Reworking an antibody Fv against the adaptor protein ClpS

The binder in this example covers a patch of its target where a helical face meets the edges of neighboring strands. Greasy side chains lie in the middle of the patch, with threonines and a serine among them, and basic groups stand around it. The target is the bacterial ClpS, an adaptor that delivers certain proteins to the Clp protease for degradation. The binder is an antibody Fv, a heavy and a light variable domain. No laboratory affinity data support the outcomes described here; they are predictions, and so are the structures.

Target sequence: MAAVSLHRASSAGRPETIDSSRRDFGWRTILFNCDCHSFQQVAFQLVKAIRCDFQRGLALANVVHLTGSATVFKGSRERCEAVSEVLGAIGLRVTVDQ
Starting design: VH: QVQLQQSGPELVRPGASVKMSCKASGYTSPNNVIHWVKQRPGQALEWIGMIKLKSGKPTLNQKFRGKATLNVDKSSNTAYMQLSSLTSEDSAVYYCARKDALLIYWGQGTTLTVSS VL: DIQMTQSPASLSASVGETVTITCRASENIYDFLTWYQQKQGKSPQLLVYNADDLAEGVPSRFSGSGSGTQFSLKINSLQPEDFGGYFCQHLLKPPLTFGGGTKLEVK

Computed backbone of the complex, before any changes:
Amino acid sequence: MAAVSLHRASSAGRPETIDSSRRDFGWRTILFNCDCHSFQQVAFQLVKAIRCDFQRGLALANVVHLTGSATVFKGSRERCEAVSEVLGAIGLRVTVDQ
Amino acid sequence: QVQLQQSGPELVRPGASVKMSCKASGYTSPNNVIHWVKQRPGQALEWIGMIKLKSGKPTLNQKFRGKATLNVDKSSNTAYMQLSSLTSEDSAVYYCARKDALLIYWGQGTTLTVSS
Amino acid sequence: DIQMTQSPASLSASVGETVTITCRASENIYDFLTWYQQKQGKSPQLLVYNADDLAEGVPSRFSGSGSGTQFSLKINSLQPEDFGGYFCQHLLKPPLTFGGGTKLEVK
Repeated sequence: MAAVSLHRASSAGRPETIDSSRRDFGWRTILFNCDCHSFQQVAFQLVKAIRCDFQRGLALANVVHLTGSATVFKGSRERCEAVSEVLGAIGLRVTVDQ
Repeated sequence: QVQLQQSGPELVRPGASVKMSCKASGYTSPNNVIHWVKQRPGQALEWIGMIKLKSGKPTLNQKFRGKATLNVDKSSNTAYMQLSSLTSEDSAVYYCARKDALLIYWGQGTTLTVSS
Repeated sequence: DIQMTQSPASLSASVGETVTITCRASENIYDFLTWYQQKQGKSPQLLVYNADDLAEGVPSRFSGSGSGTQFSLKINSLQPEDFGGYFCQHLLKPPLTFGGGTKLEVK
């Protein structure tokens, strides 16, 4: 697994805003709640996958727990799939979609 | 396509209780969370709480402890909210809302009128 | 509790104008902020999630920006259907509080 180090948060490094009618631009990695890991486990894996700081990882884990899901990364398909693979390695449920 | 259908309007007397429903139809994820929101006329929205459809585990705004109780019927994908010890301050439109990945769906609202 | 301070409370504008509505959070909420539109007598509808992501079907004249504690919703070239209510809400931790709202009225 190649390390992914380009983006730390979904709002940072977001591609140029596009017309909403072009919904197929940009790729996203979405993390879903499973109630099968501690917040700390999820946060550590997020630090590894998207190179965020630990506090950001905890915030994402909390949002996933509270609301069922969160977008954790935006980028190319290849990078989103790399993030998905790292998160999936400990059994987290993830999808990549555009 | 997911839709949220809420129960009809309620007219009740002070001191009574009311139970309203929010039924999710269409495909639903096992990680669905139903939120409940209060809106008095001309006022901002207030978050009451949320409940996970699969586990039935609620999280309640402390402001509504003792006022609101959240439950689910897992077999019918229906969330319920009971409001107790009703006063005129409880007269409002009550919405349910559901978050599904990137989307948030809202029910049509249930109007509660508490009148003597 | 995280306080959401939304401003202005009301705003008058003409079709074709550009307007900006702001929300300030009392503590860091990262980008966990949503914007909703609510027409008189109707349910809220999602406009923006994650601070700057447009919901499907929302016209590109809407844009969200900000992170941390300061957030904005901008509407370029107002259309007649854009008049109504606007609310922000944070989704970081309970209670998931809303801003006080902005009523956008035709001048």

Residues are numbered sequentially along each chain. Those marked heavy or light belong to the binder, and the rest to the target. In the starting design, the first working design, heavy K99 in CDR-H3 hydrogen-bonded to T67 and S69, while heavy A101 and L102 lay against F32 and I30. Light F32 in CDR-L1 sat among A59, L60 and V63. Light D31 and D53 formed salt bridges with R56 and K74.

The first variant carried one substitution in CDR-H2, heavy M50Y. It was predicted to weaken binding, so the working design was kept. M50 rested on target L66, and so did Y50; heavy N31 even picked up a contact with N33. The contacts do not explain the loss, though the bulkier, more polar tyrosine may have suited this greasy spot less well.

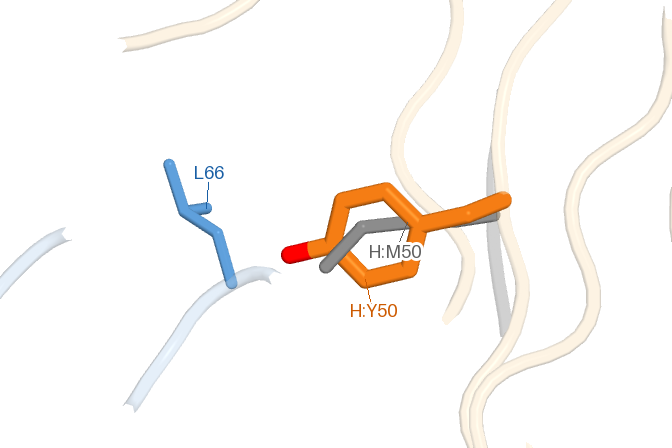
Heavy M50Y beside target L66, with the old side chain in gray, the new one in orange and the target in blue. The close-ups each come from a single predicted structure, whose polar contacts are dashed; the discussion ignores those that don't recur across predictions.

Next came light F32Y, in CDR-L1. Computed binding went down, and the substitution was not carried forward. F32 touched A59, L60 and V63. Y32 kept L60 and V63, lost A59, and gained a hydrogen bond to the backbone of T71. The added polar group probably did not repay the lost apolar contact.

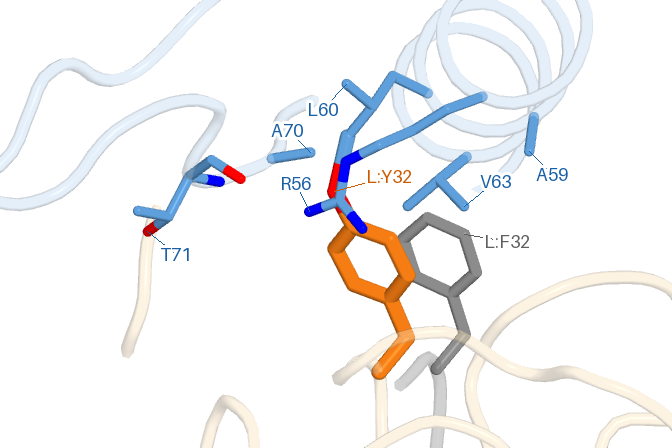
Light F32Y near target A59, L60, V63 and T71.

Another variant joined light F32P + L91T, the second substitution lying in CDR-L3. It was expected to hurt binding badly, and the working design stood. F32 had its three apolar neighbors, and L91 only grazed V63. The variant's placement was too uncertain for its contacts to be read. Proline lacks the aromatic ring, a likely part of the loss, but the pair cannot be separated here.

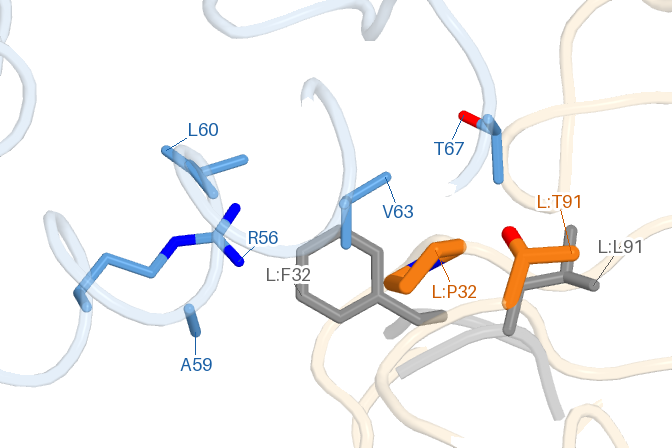
Light F32P + L91T near target A59, L60, V63 and T67.

Heavy K99G + light Y30V changed both chains, in CDR-H3 and CDR-L1. A large drop in binding was predicted, and neither substitution was kept. K99 had bonded to T67 and S69, while Y30 lay over R56 and A59. No trustworthy contacts could be read for the replacements. Glycine has no side chain with which to replace lysine's contacts, which may account for some of the damage; the share due to Y30V is unknown.

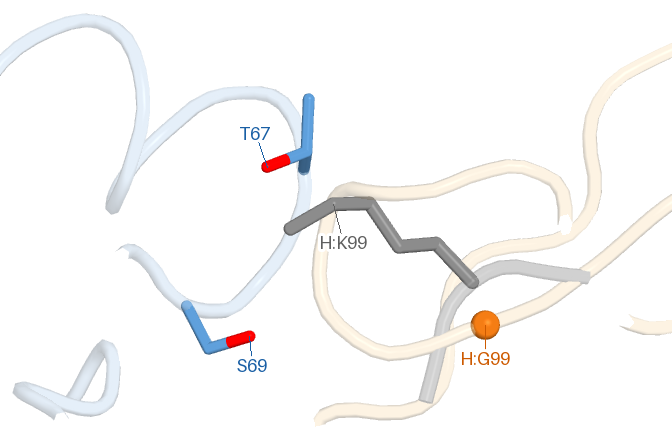
Heavy K99G laid onto the earlier design's pose, near target T67 and S69.

Light F32Y + L91T brought tyrosine back to position 32, now with threonine at 91. Computed binding fell steeply, and the working design was unchanged. The new contacts could not be placed reliably. F32Y alone had given a smaller predicted loss against the same design, so L91T appears to have added harm, perhaps because threonine is smaller and more polar than leucine.

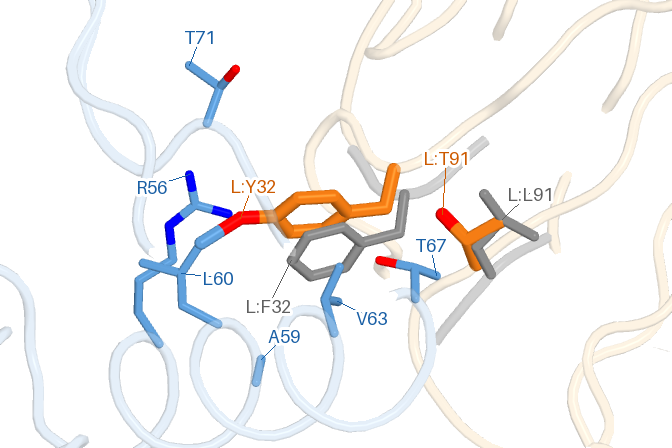
Light F32Y + L91T near target A59, L60, V63, T67 and T71.

Light D52L + D53L replaced two neighboring acids in CDR-L2. The pair was predicted to weaken binding and was set aside. D53 had made a salt bridge with target K74, and D52 had come only lightly against the same lysine. The new leucines had no reliable placement, but neither can carry the negative charge that paired with K74, a plausible reason for the loss.

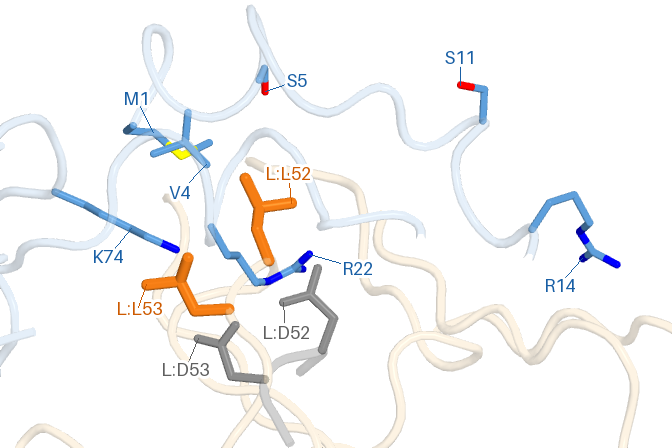
Light D52L + D53L near target K74, with R14 and R22 also drawn.

Heavy N31S + light D52E paired a substitution in CDR-H1 with one in CDR-L2. Binding was predicted to strengthen, and both substitutions entered the working design. N31 had hydrogen-bonded to the backbone of N33; S31 instead touched F32 and G68. E52 made no steady contact, and heavy L102 newly reached A70. The smaller serine may fit more closely here, but the gain cannot be assigned to either substitution.

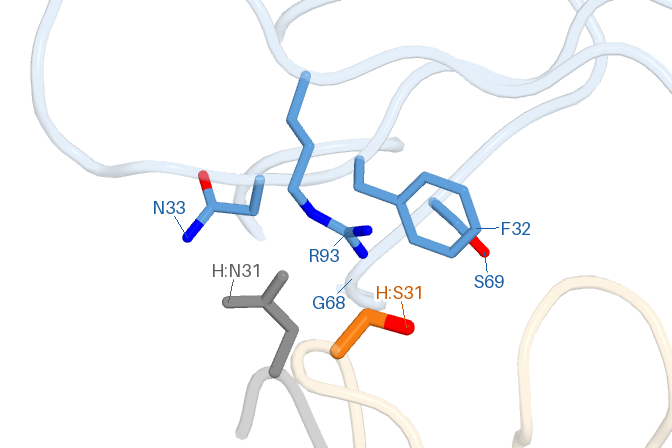
Heavy N31S near target F32, N33 and G68.

On this new background, heavy K99R was tried alone. It was expected to hurt, and lysine stayed. K99 had hydrogen-bonded to T67 and to the backbone of S69; R99 kept only a packing contact with T67. Elsewhere, heavy K52 lost its bond to the backbone of H65, and heavy L102 lost I30 and A70. Arginine keeps the positive charge, so its greater bulk is the likelier problem.

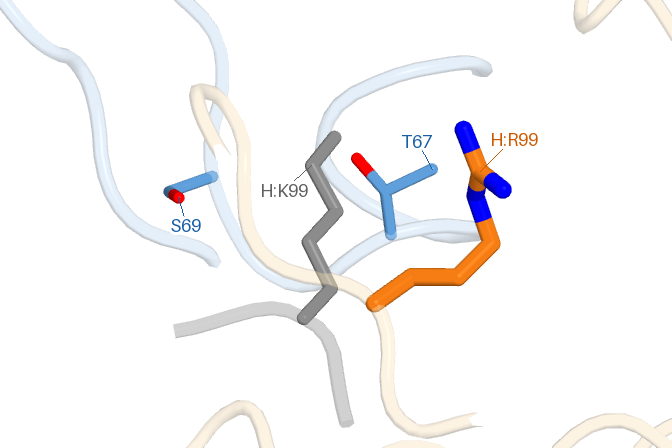
Heavy K99R near target T67 and S69.

Three substitutions then came together: heavy N32D + light E52N + light P94A, in CDR-H1, CDR-L2 and CDR-L3. Computed binding went up, and all three were carried forward. Heavy position 32 had no steady target contact before or after. N52 brushed K74, A94 stayed against L66 as P94 had, and light L91 now met T67. Two other contacts disappeared, heavy K52 with the backbone of H65 and heavy L102 with A70. The contacts do not show which substitution helped.

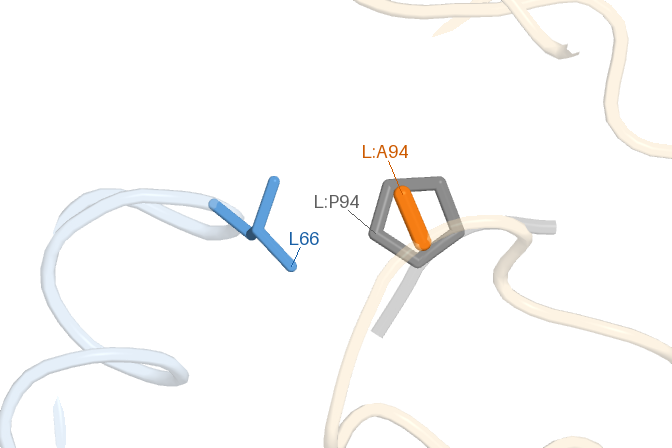
Light P94A beside target L66.

Heavy K99R + light F32V followed. A severe loss of binding was predicted, and the working design did not change. R99 again kept only its packing on T67. V32 held V63 but lost A59 and L60, and the heavy chain's A101 and L102 let go of F32 and I30. Valine is smaller than phenylalanine and has no ring, which probably explains the thinner contact in CDR-L1. Both substitutions may have contributed.

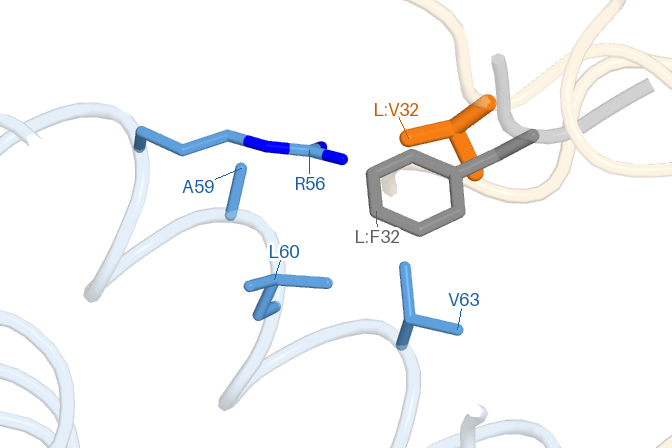
Light F32V near target A59, L60 and V63.

Heavy K99H, tested alone, put a third side chain at this CDR-H3 position. It was predicted to strengthen binding and joined the working design. H99 gave up the lysine's hydrogen bonds but still packed against T67. Around it, heavy M50 and K52 both reached H65. The backbone bond to S69 passed from heavy A101 to L102, while L102 lost R28. Histidine is more compact than lysine or arginine, which may have let the neighboring loops settle closer.

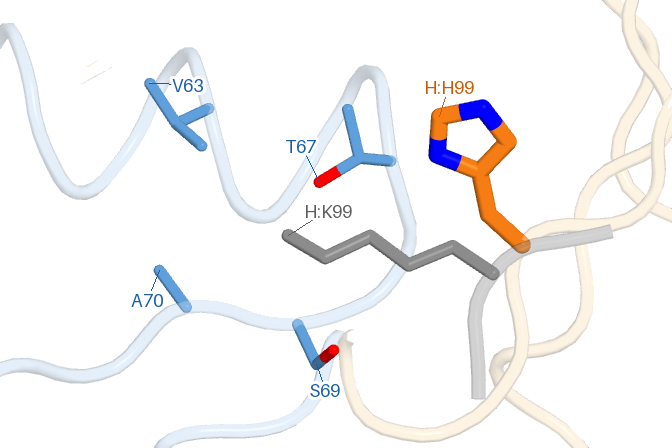
Heavy K99H near target T67 and S69.

Light L92K + L96P altered two sites in CDR-L3. Computed binding went down, and both leucines were retained. K92 still touched A59 but lost the bond that L92's backbone had made to N62. P96 lay more firmly against L66. Heavy S31, V33 and K52 lost contacts with F32, T67 and H65. Placing a charged lysine beside an apolar alanine may have been costly, though the two changes were not tested apart.

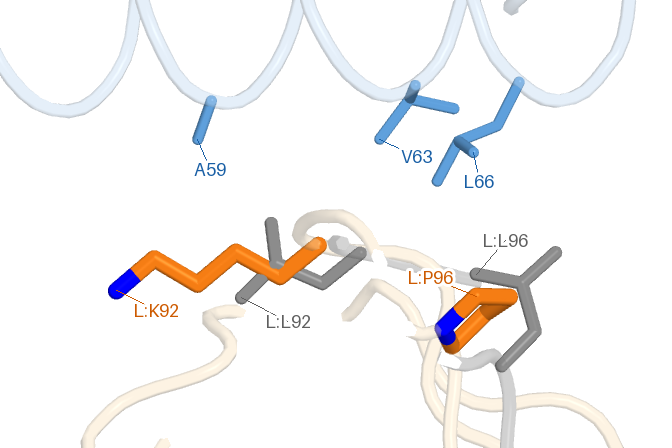
Light L92K + L96P near target A59, V63 and L66.

Light Y30G + D53E came next, in CDR-L1 and CDR-L2. The pair was expected to weaken binding, and the working design kept its tyrosine and aspartate. Y30 had covered R56 and A59; G30 had no steady contact. E53 preserved the salt bridge with K74, but light N50 lost its hydrogen bond to T71. The missing aromatic side chain is the more visible deficit, though not an isolated cause.

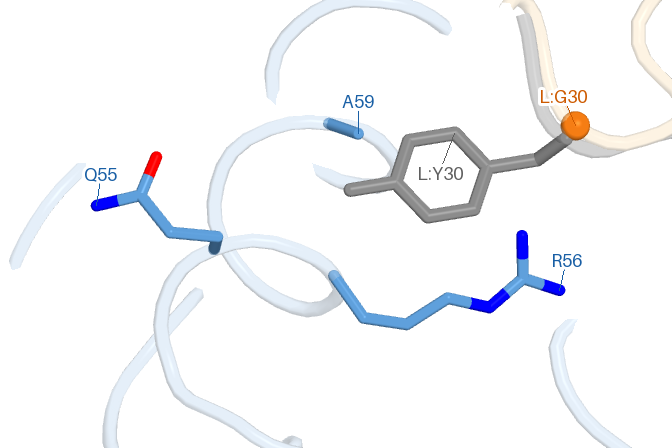
Light Y30G near target Q55, R56 and A59.

Heavy S31D + light D31L changed residue 31 in both chains. Binding was predicted to fall sharply, so neither was adopted. Heavy D31 gained contacts with T71, including hydrogen bonds to its side chain and backbone. Light D31 had made a salt bridge with R56, whereas L31 lay against L58. The whole pose shifted, and heavy K52, T59 and L102 lost D35, L66 and I30. Removing the charge that paired with R56 probably mattered, but the combined change leaves its share open.

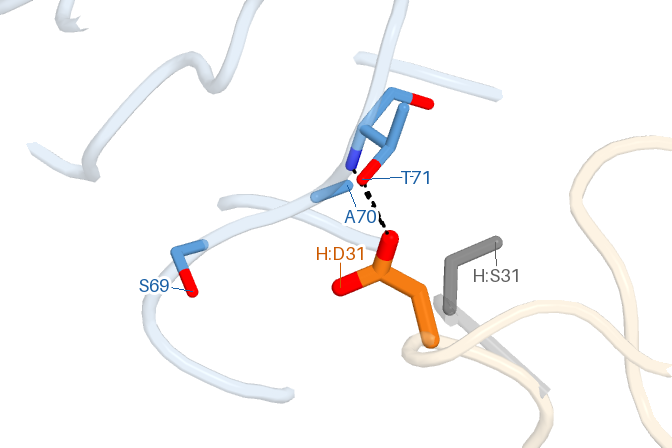
Heavy S31D near target S69, A70 and T71, with the old binder laid onto the new pose.

Heavy H35Y + light D53N + light L91D spanned CDR-H1, CDR-L2 and CDR-L3. The variant was expected to hurt binding severely, and nothing was carried forward. H35 had hydrogen-bonded to the backbone of L66, D53 had paired with K74, and L91 had rested on T67. The new contacts were too uncertain to describe. Asparagine lacks aspartate's charge, one possible source of loss among three.

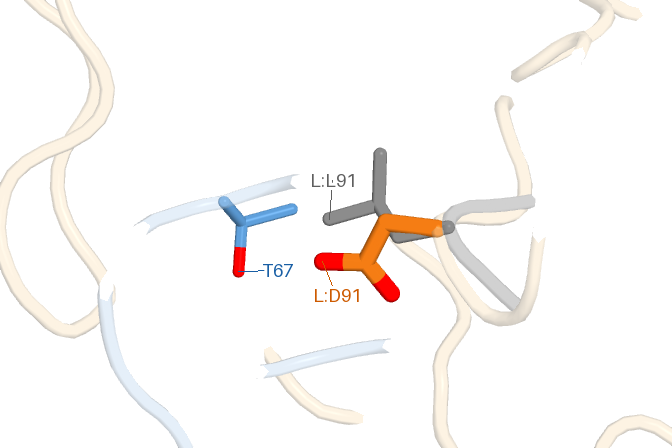
Light L91D laid onto the earlier design's pose, near target T67.

Light Y30N + Y49G replaced two tyrosines, one in CDR-L1 and one in the framework. Predicted binding declined, and the working design remained as it was. N30 exchanged the packing on R56 and A59 for a hydrogen bond to R56. G49 lost Y49's hydrogen bond to R28, as expected of a residue without a side chain. Heavy L102 also lost I30 and its backbone bond to S69. The separate costs are unknown.

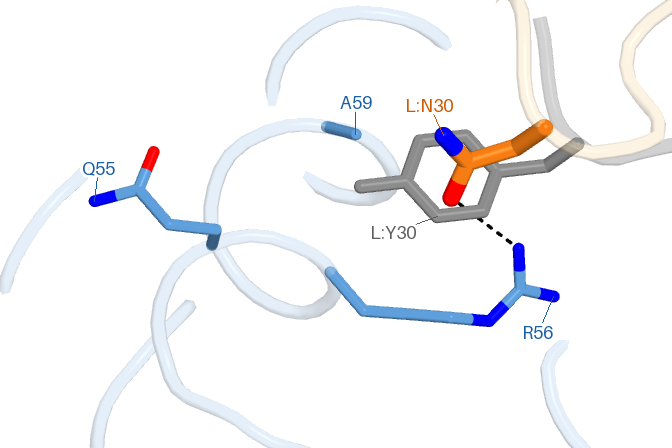
Light Y30N near target Q55, R56 and A59.

The best design overall was therefore the one that took up heavy K99H. It differs from the start by heavy N31S, N32D and K99H and light D52N and P94A, and its binding is predicted to be much stronger than the starting design's.

Final design: VH: QVQLQQSGPELVRPGASVKMSCKASGYTSPSDVIHWVKQRPGQALEWIGMIKLKSGKPTLNQKFRGKATLNVDKSSNTAYMQLSSLTSEDSAVYYCARHDALLIYWGQGTTLTVSS VL: DIQMTQSPASLSASVGETVTITCRASENIYDFLTWYQQKQGKSPQLLVYNANDLAEGVPSRFSGSGSGTQFSLKINSLQPEDFGGYFCQHLLKAPLTFGGGTKLEVK

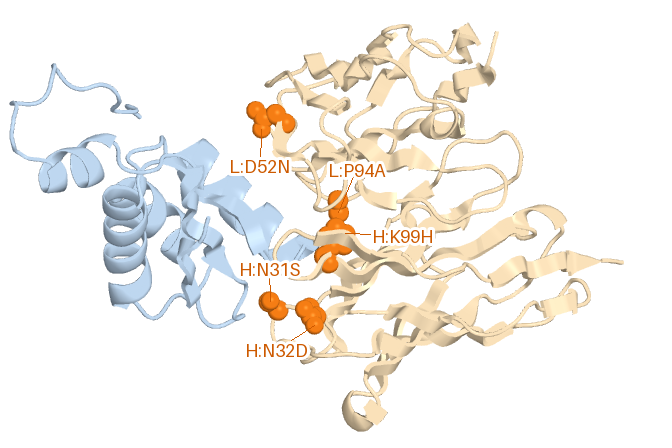
The whole final complex, with the target in pale blue, the binder in pale orange and the side chains that differ from the start as orange spheres.

For this target, the predictions favor an apolar, aromatic center framed by well-placed charges. Light position 32 wants phenylalanine against L60 and V63: tyrosine alone was predicted to be weaker, and valine and proline appeared only in poor combinations. Heavy position 99, over T67, favors histidine to lysine or arginine, so compactness seems to count for more than positive charge. Heavy position 50 favors methionine over tyrosine beside L66.

Other lessons are less certain because the substitutions came in groups. Light D31 and D53 face R56 and K74, and keeping an acid at each is the cautious choice. Light Y30 and Y49 are best left as tyrosines near R56 and R28, and light 91 as leucine. Serine at heavy 31 arrived in a favorable pair, while aspartate there came with a steep predicted loss. Light 52, at the edge, tolerated glutamate and then asparagine. What to avoid is polarity or lost bulk in the apolar center, and loss of the acids that face the target's basic residues.